Researcher: What surface does this minibinder cover?

Modeller: A mostly helical face of small ribosomal subunit protein bS20 from Clostridia, where isoleucines lie among many lysines and arginines. All structures and binding changes here are computed predictions, not observations.

Researcher: The target sequence is MANIKSAQKRILVINKKTARNRMIKSQLKTAIRRFEESLAAGNFEEAKTRLKLVEKKLHQAAAKGTIHKAKASRKVSRLATKLNKAI

The 91-residue binder starts as EPEVTEESVLSIMDRNAEGGGPGELIEALEGWSEESLESFVRLLRESGLEQFARIAAQMARDTVEDSNDPDDAPYVALARRFLAVVRRVLQ

Folding the sequences together gives this model.
């Protein structure tokens, strides 16, 4: 509460960042889902292309602070392993 | 467990405002009791910052809906508790 004006200014920045973060996460979720669908359908060339897009989006999101860098790395590793086991 | 004060709430808000940190607010509340979560939301409401609490609630809903992600799965229970707290305190 000390400095309500300071807190109110911060909430404006947080609202904007959080809205952006939610949008980025939604796009990530969609990209991952499409990769998994391609993989389940046996379309491995499409899945490889989609995985590259997912990896790019994860690294970009980590660079912006939307997700932690370690979390992005774990997600990339897990999805790459899933592809390697299917092929 | 940390005491919920104006300083700790501002620190959480400041961490999210600076950018470059962890992207999930719910992860910052890890280990908090239901009492602490209630105090957090009540302090936000009483300070005129309830919009921050509603944004955080939306992020918690996103976490619950994405329970298949191994990195998010540990936070689903916390997210559900936080959602219940927000509904109770802001309604």
């Amino acid at each position: 509460m000390a400095n309500i004006k300071s807190a109110q200014k911060r909430i404006l920045v947080i609202n904007k960042k959080t809205a952006r973060n939610r949008m980025i996460k939604s796009q990530l979720k969609t990209a991952i889902r499409r990769f998994e669908e391609s993989l389940a359908a046996g379309n491995f060339e499409e899945a490889k292309t989609r995985l590259k897009l997912v990896e790019k989006k994860l690294h970009q999101a980590a660079a912006k602070g939307t997700i932690h860098k370690a979390k992005a790395s774990r997600k990339v590793s897990r999805l790459a392993t899933k592809l390697n086991k299917a092929i | 467990e940390p005491e919920v004060t104006e300083e700790s709430v501002l620190s959480i808000m400041d961490r999210n405002a600076e950018g470059g940190g962890p992207g999930e607010l719910i992860e910052a509340l890890e280990g908090w009791s239901e009492e602490s979560l209630e105090s957090f939301v009540r302090l936000l409401r009483e300070s005129g910052l309830e919009q921050f609490a509603r944004i955080a609630a939306q992020m918690a809903r996103d976490t619950v809906e994405d329970s298949n992600d191994p990195d998010d799965a540990p936070y689903v229970a916390l997210a559900r508790r936080f959602l219940a707290v927000v509904r109770r305190v802001l309604q």

What does M59V do in the binder's helix 4?

Modeller: M59 rests against target T18. The mutant is a better predicted binder and becomes the current lead. Valine only grazes T18, but binder A17 meets target R10, and the binder's G19 and G20 backbones hydrogen-bond to target K17 and R20. A smaller side chain may let that loop settle closer.

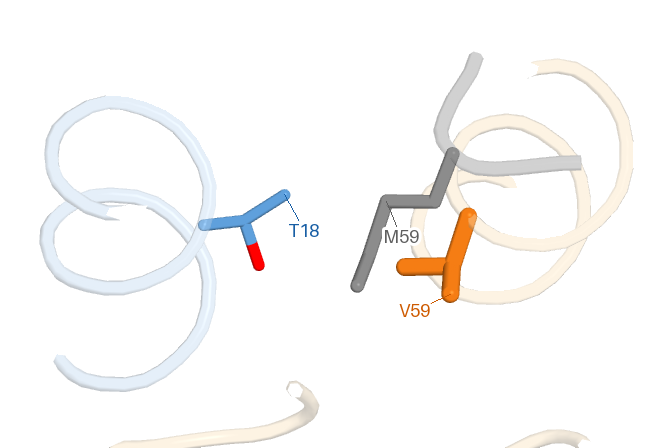
M59V near target T18, with the old side chain gray, the new one orange and target residues blue. The close-ups each come from a single predicted structure, whose polar contacts are dashed; only those that persist from model to model count as bonds in the text.

Researcher: And Q58D, next door?

Modeller: Q58 lies against target R22. This mutant is inferior by the score, although aspartate adds a salt bridge to R22. Glutamine's reach may matter more than charge pairing.

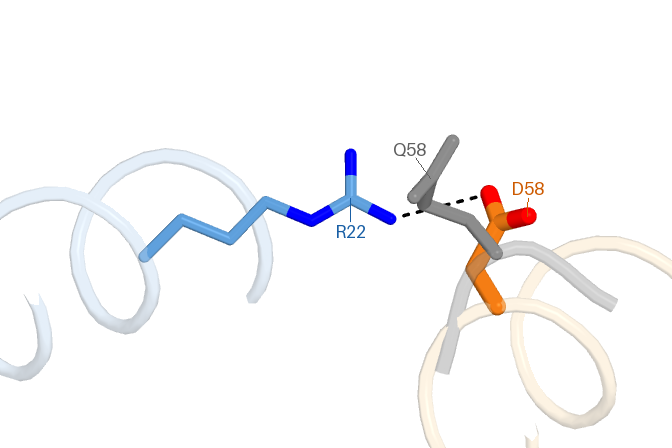
Q58D beside target R22.

Researcher: What about M13D in helix 1?

Modeller: M13 contacts target A7 and I11. The result is a far poorer predicted binder, with no reliable bound arrangement. Burying a charge against these nonpolar residues is probably costly.

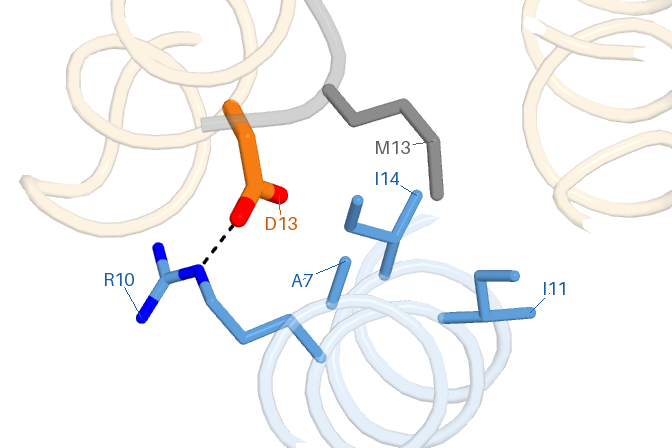
M13D with target A7, R10, I11 and I14.

Researcher: How does the loop substitution P70E fare?

Modeller: P70 leans on target R78. By the score, the mutant is inferior. Glutamate forms a salt bridge with R78, and contacts appear elsewhere, but binder D71 loses its bridge to target K75, and binder G20 its hydrogen bond to target N21. Proline's rigidity may help position its acidic loop.

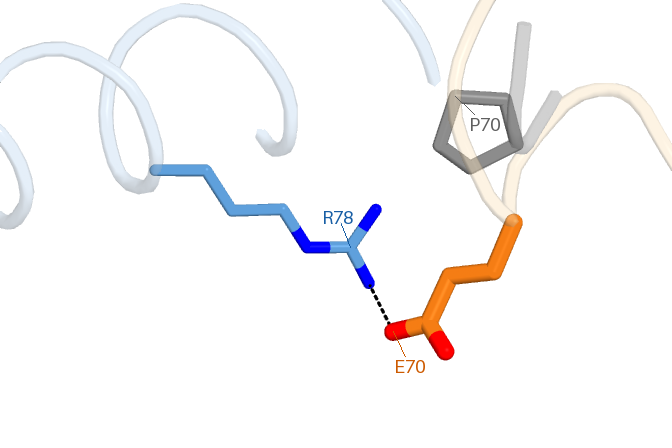
P70E beside target R78.

Researcher: What happens with Q58W?

Modeller: It replaces the glutamine against target R22, and is far inferior by the score. Tryptophan touches target T18 as well as R22, while binder G20 loses its bond to target R20. The bulky ring may disturb how the binder sits.

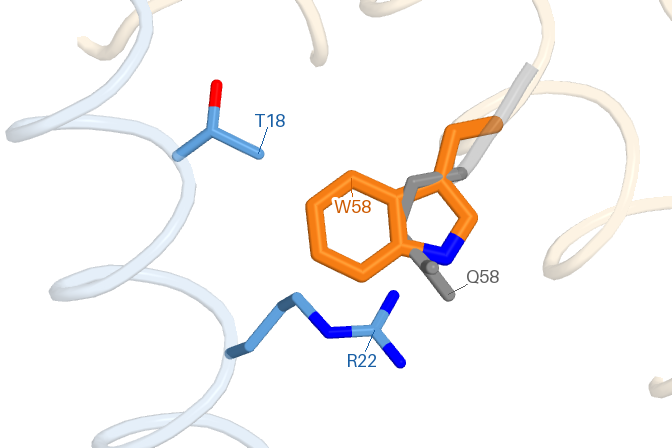
Q58W with target T18 and R22.

Researcher: And G19R, in the loop after helix 1?

Modeller: The G19 backbone hydrogen-bonds to target K17. Predicted binding is about unchanged, so the current lead keeps glycine. Arginine merely brushes target K64 and G65, and neighbouring binder residues lose contacts with target R10, I14 and R20. The contacts don't explain why this costs so little.

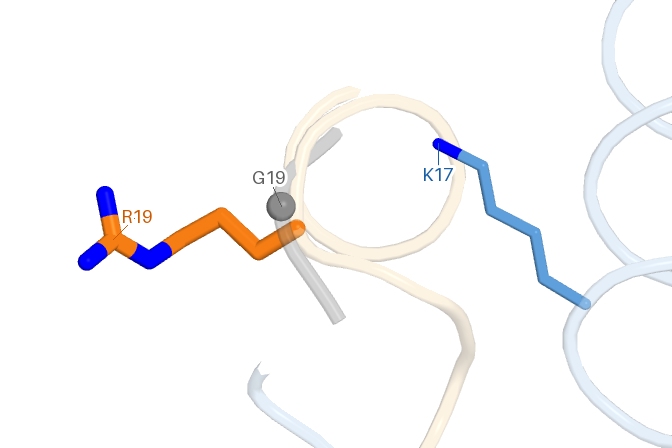
G19R near target K17.

Researcher: What does L10E do in helix 1?

Modeller: L10 sits against target N3. Glutamate makes a poorer predicted binder. It touches target M1 and hydrogen-bonds to the backbone there and at A2, but binder M13 leaves target A7. Exposed hydrogen bonds may not repay the lost packing.

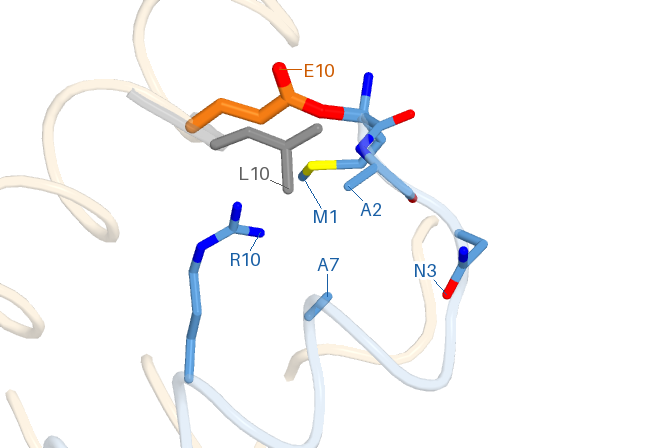
L10E with target M1, A2, N3, A7 and R10.

Researcher: And N16F, further along that helix?

Modeller: N16 lightly touches target I14. The mutant is inferior by the score. Phenylalanine does pack against I14, but binder P22 loses that contact, and the glycine loop loses its bonds to target K17 and R20. The ring may crowd the loop away.

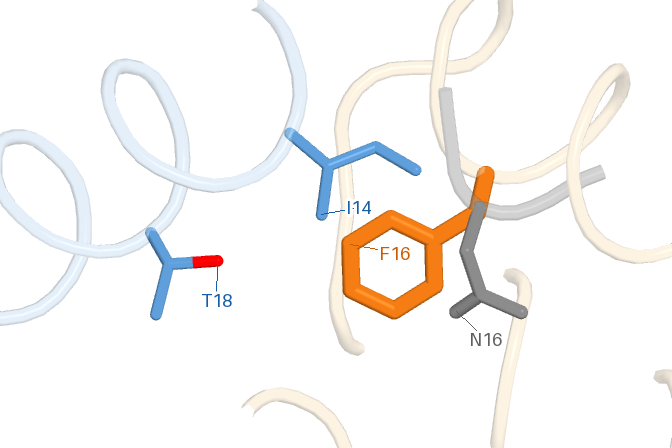
N16F with target I14 and T18.

Researcher: What about D14S, also in helix 1?

Modeller: D14 forms a salt bridge with target R10. Serine yields a far poorer predicted binder. It holds no stable target contact, binder A17 leaves R10, and the same two loop bonds disappear. The charge pair probably anchors this region.

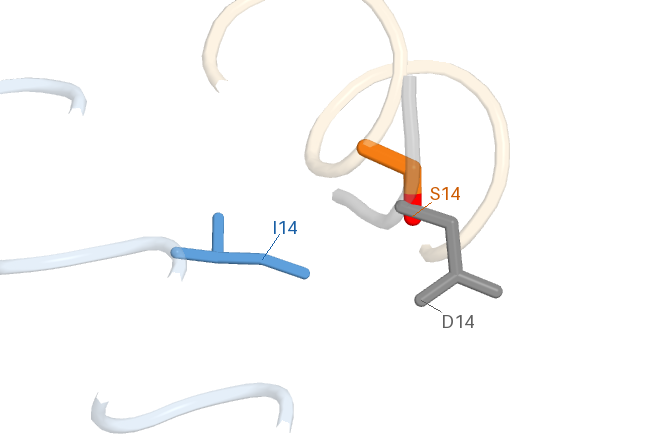
D14S near target I14, with the old binder laid onto the new pose.

Researcher: How does F52Y in helix 4 compare?

Modeller: F52 covers target I11 and I14. Tyrosine is inferior by the score. It touches the same residues, so contacts alone give no reason; perhaps its hydroxyl sheds water without finding a partner.

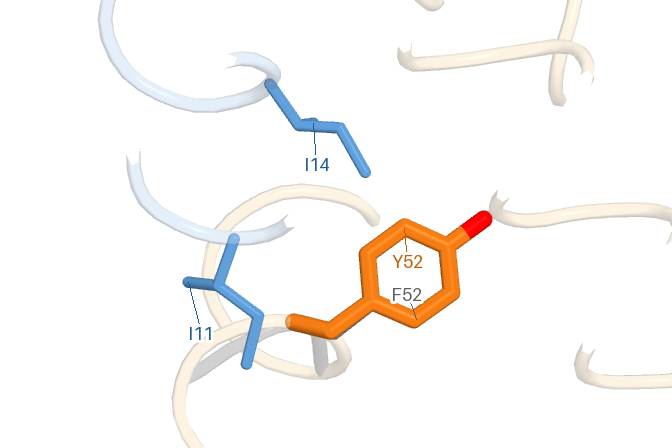
F52Y against target I11 and I14.

Researcher: What does M13V do?

Modeller: Methionine spans target A7 and I11. The mutant is about level with the current lead by the score, and is not kept. Valine retains only A7, suggesting that a compact, branched hydrophobic group can offset its shorter reach.

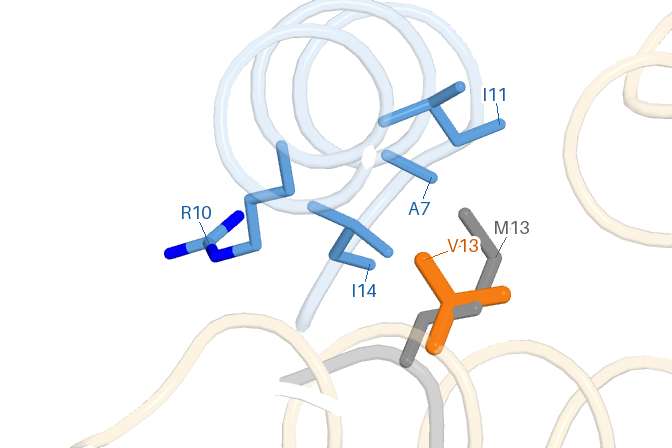
M13V with target A7, R10, I11 and I14.

Researcher: And M13I?

Modeller: Starting from the same methionine on target A7 and I11, this gives a better predicted binder, making M13I/M59V the current lead. Isoleucine keeps both contacts, though binder G20 loses its bond to target R20. It reaches further than valine and is less flexible than methionine, so it may fit at a smaller entropic cost.

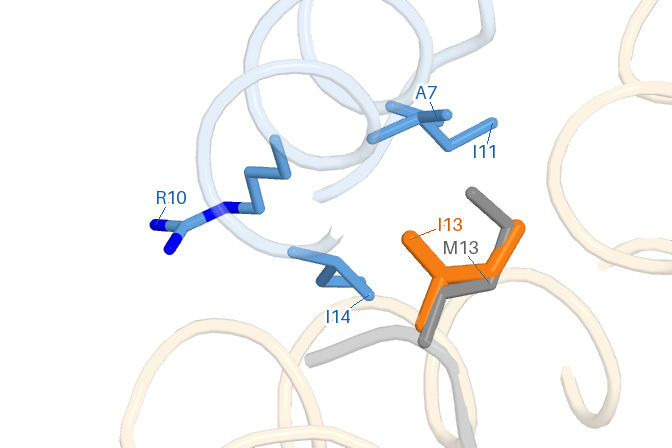
M13I with target A7, R10, I11 and I14.

Researcher: What comes of D14Y?

Modeller: D14 lies against target R10 and pairs with its charge. By the score, tyrosine is inferior. It contacts target A2, S6, A7 and R10 and hydrogen-bonds to S6. That may partly replace the salt bridge, which would fit a milder loss than with serine.

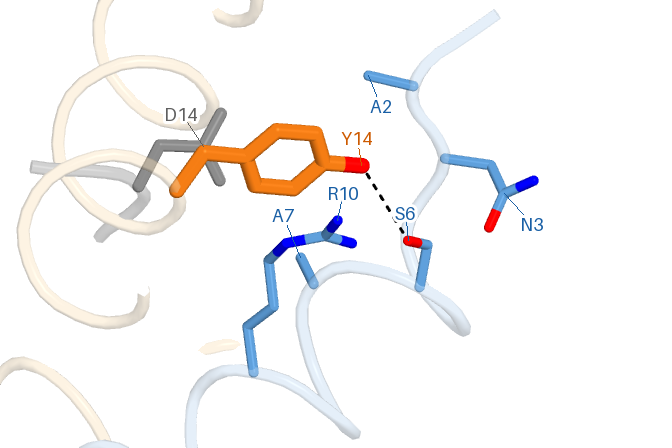
D14Y with target A2, N3, S6, A7 and R10.

Researcher: And S47L in helix 3?

Modeller: S47 scarcely reaches target I4. The mutant is superior by the score, so S47L joins the current lead. Leucine packs against I4, probably extending the hydrophobic interface enough to outweigh binder P22 leaving target T18.

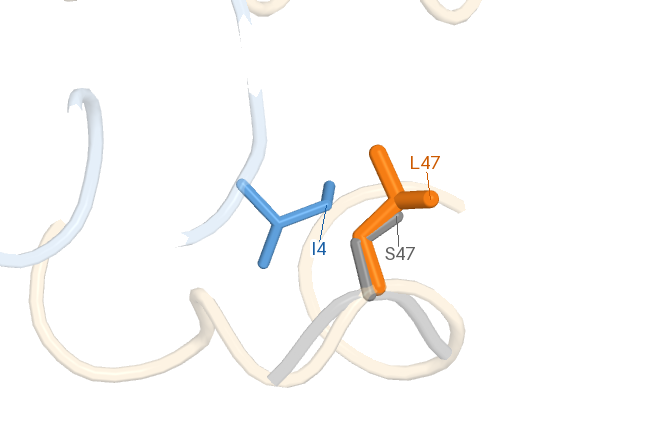
S47L beside target I4.

Researcher: How does I13A fare?

Modeller: Binder I13 rests on target A7 and I11. With alanine, the design is a far poorer predicted binder. Both contacts go, leaving a faint touch on target I14, and binder N16 and G20 lose contacts too. A methyl group seems too small to fill this site.

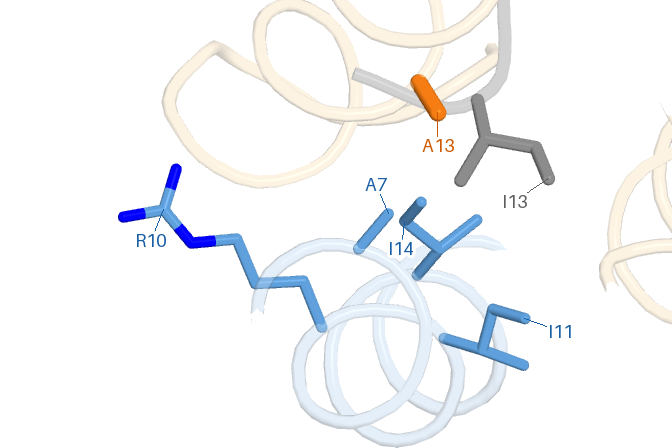
I13A with target A7, R10, I11 and I14.

Researcher: What does Q58D do on the current lead?

Modeller: Q58 still lies against target R22. Here the mutant is far inferior by the score. Aspartate hardly reaches R22, binder E27 loses its salt bridge to target K71, and binder I55 leaves target I14. Both aspartate mutants suggest that charge cannot make up for a shorter side chain here.

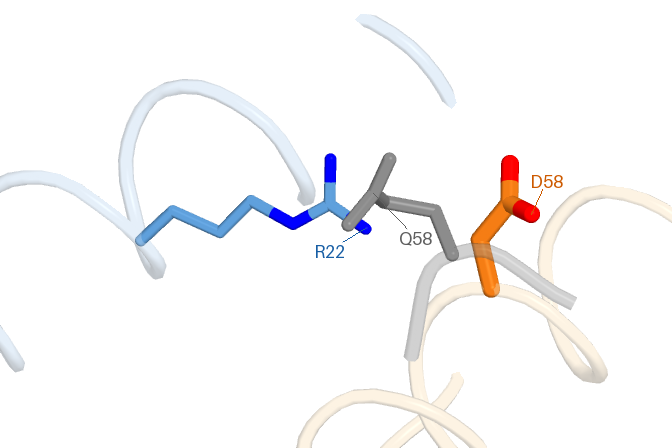
Q58D near target R22.

Researcher: Which design is best overall?

Modeller: M13I/S47L/M59V, a far better predicted binder than the start, with a confidently modelled interface. Its sequence is EPEVTEESVLSIIDRNAEGGGPGELIEALEGWSEESLESFVRLLRELGLEQFARIAAQVARDTVEDSNDPDDAPYVALARRFLAVVRRVLQ

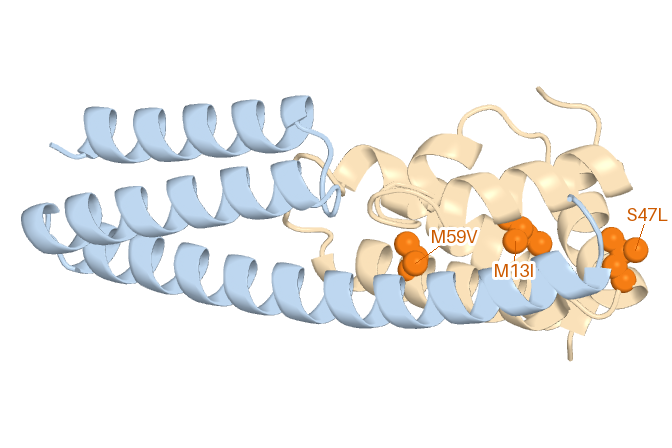
The final complex, with the target pale blue, the binder pale orange and side chains that differ from the start as orange spheres.

Researcher: What does this target want from a binder?

Modeller: The predictions favor well-fitted hydrophobic side chains over target I4, A7, I11 and I14: binder I13, L47 and F52, alongside the unvaried L49 and I55. They prefer leucine to glutamate at binder position 10, and valine to methionine at 59.

Around that patch, they favor acids facing basic residues, most clearly binder D14 against target R10. Binder D69, D71 and D72, also unvaried, bridge to the cluster of target K71, R74, K75 and R78, while the glycine loop offers backbone hydrogen bonds to target K17, R20 and N21.

On the binder, they argue against aspartate or alanine at 13, losing the acid at 14, aromatic bulk at 16 or 58, and a hydroxyl at 52. Q58 and P70 are both preferred to the acids tried there, so even on this basic surface, a new salt bridge need not improve predicted binding.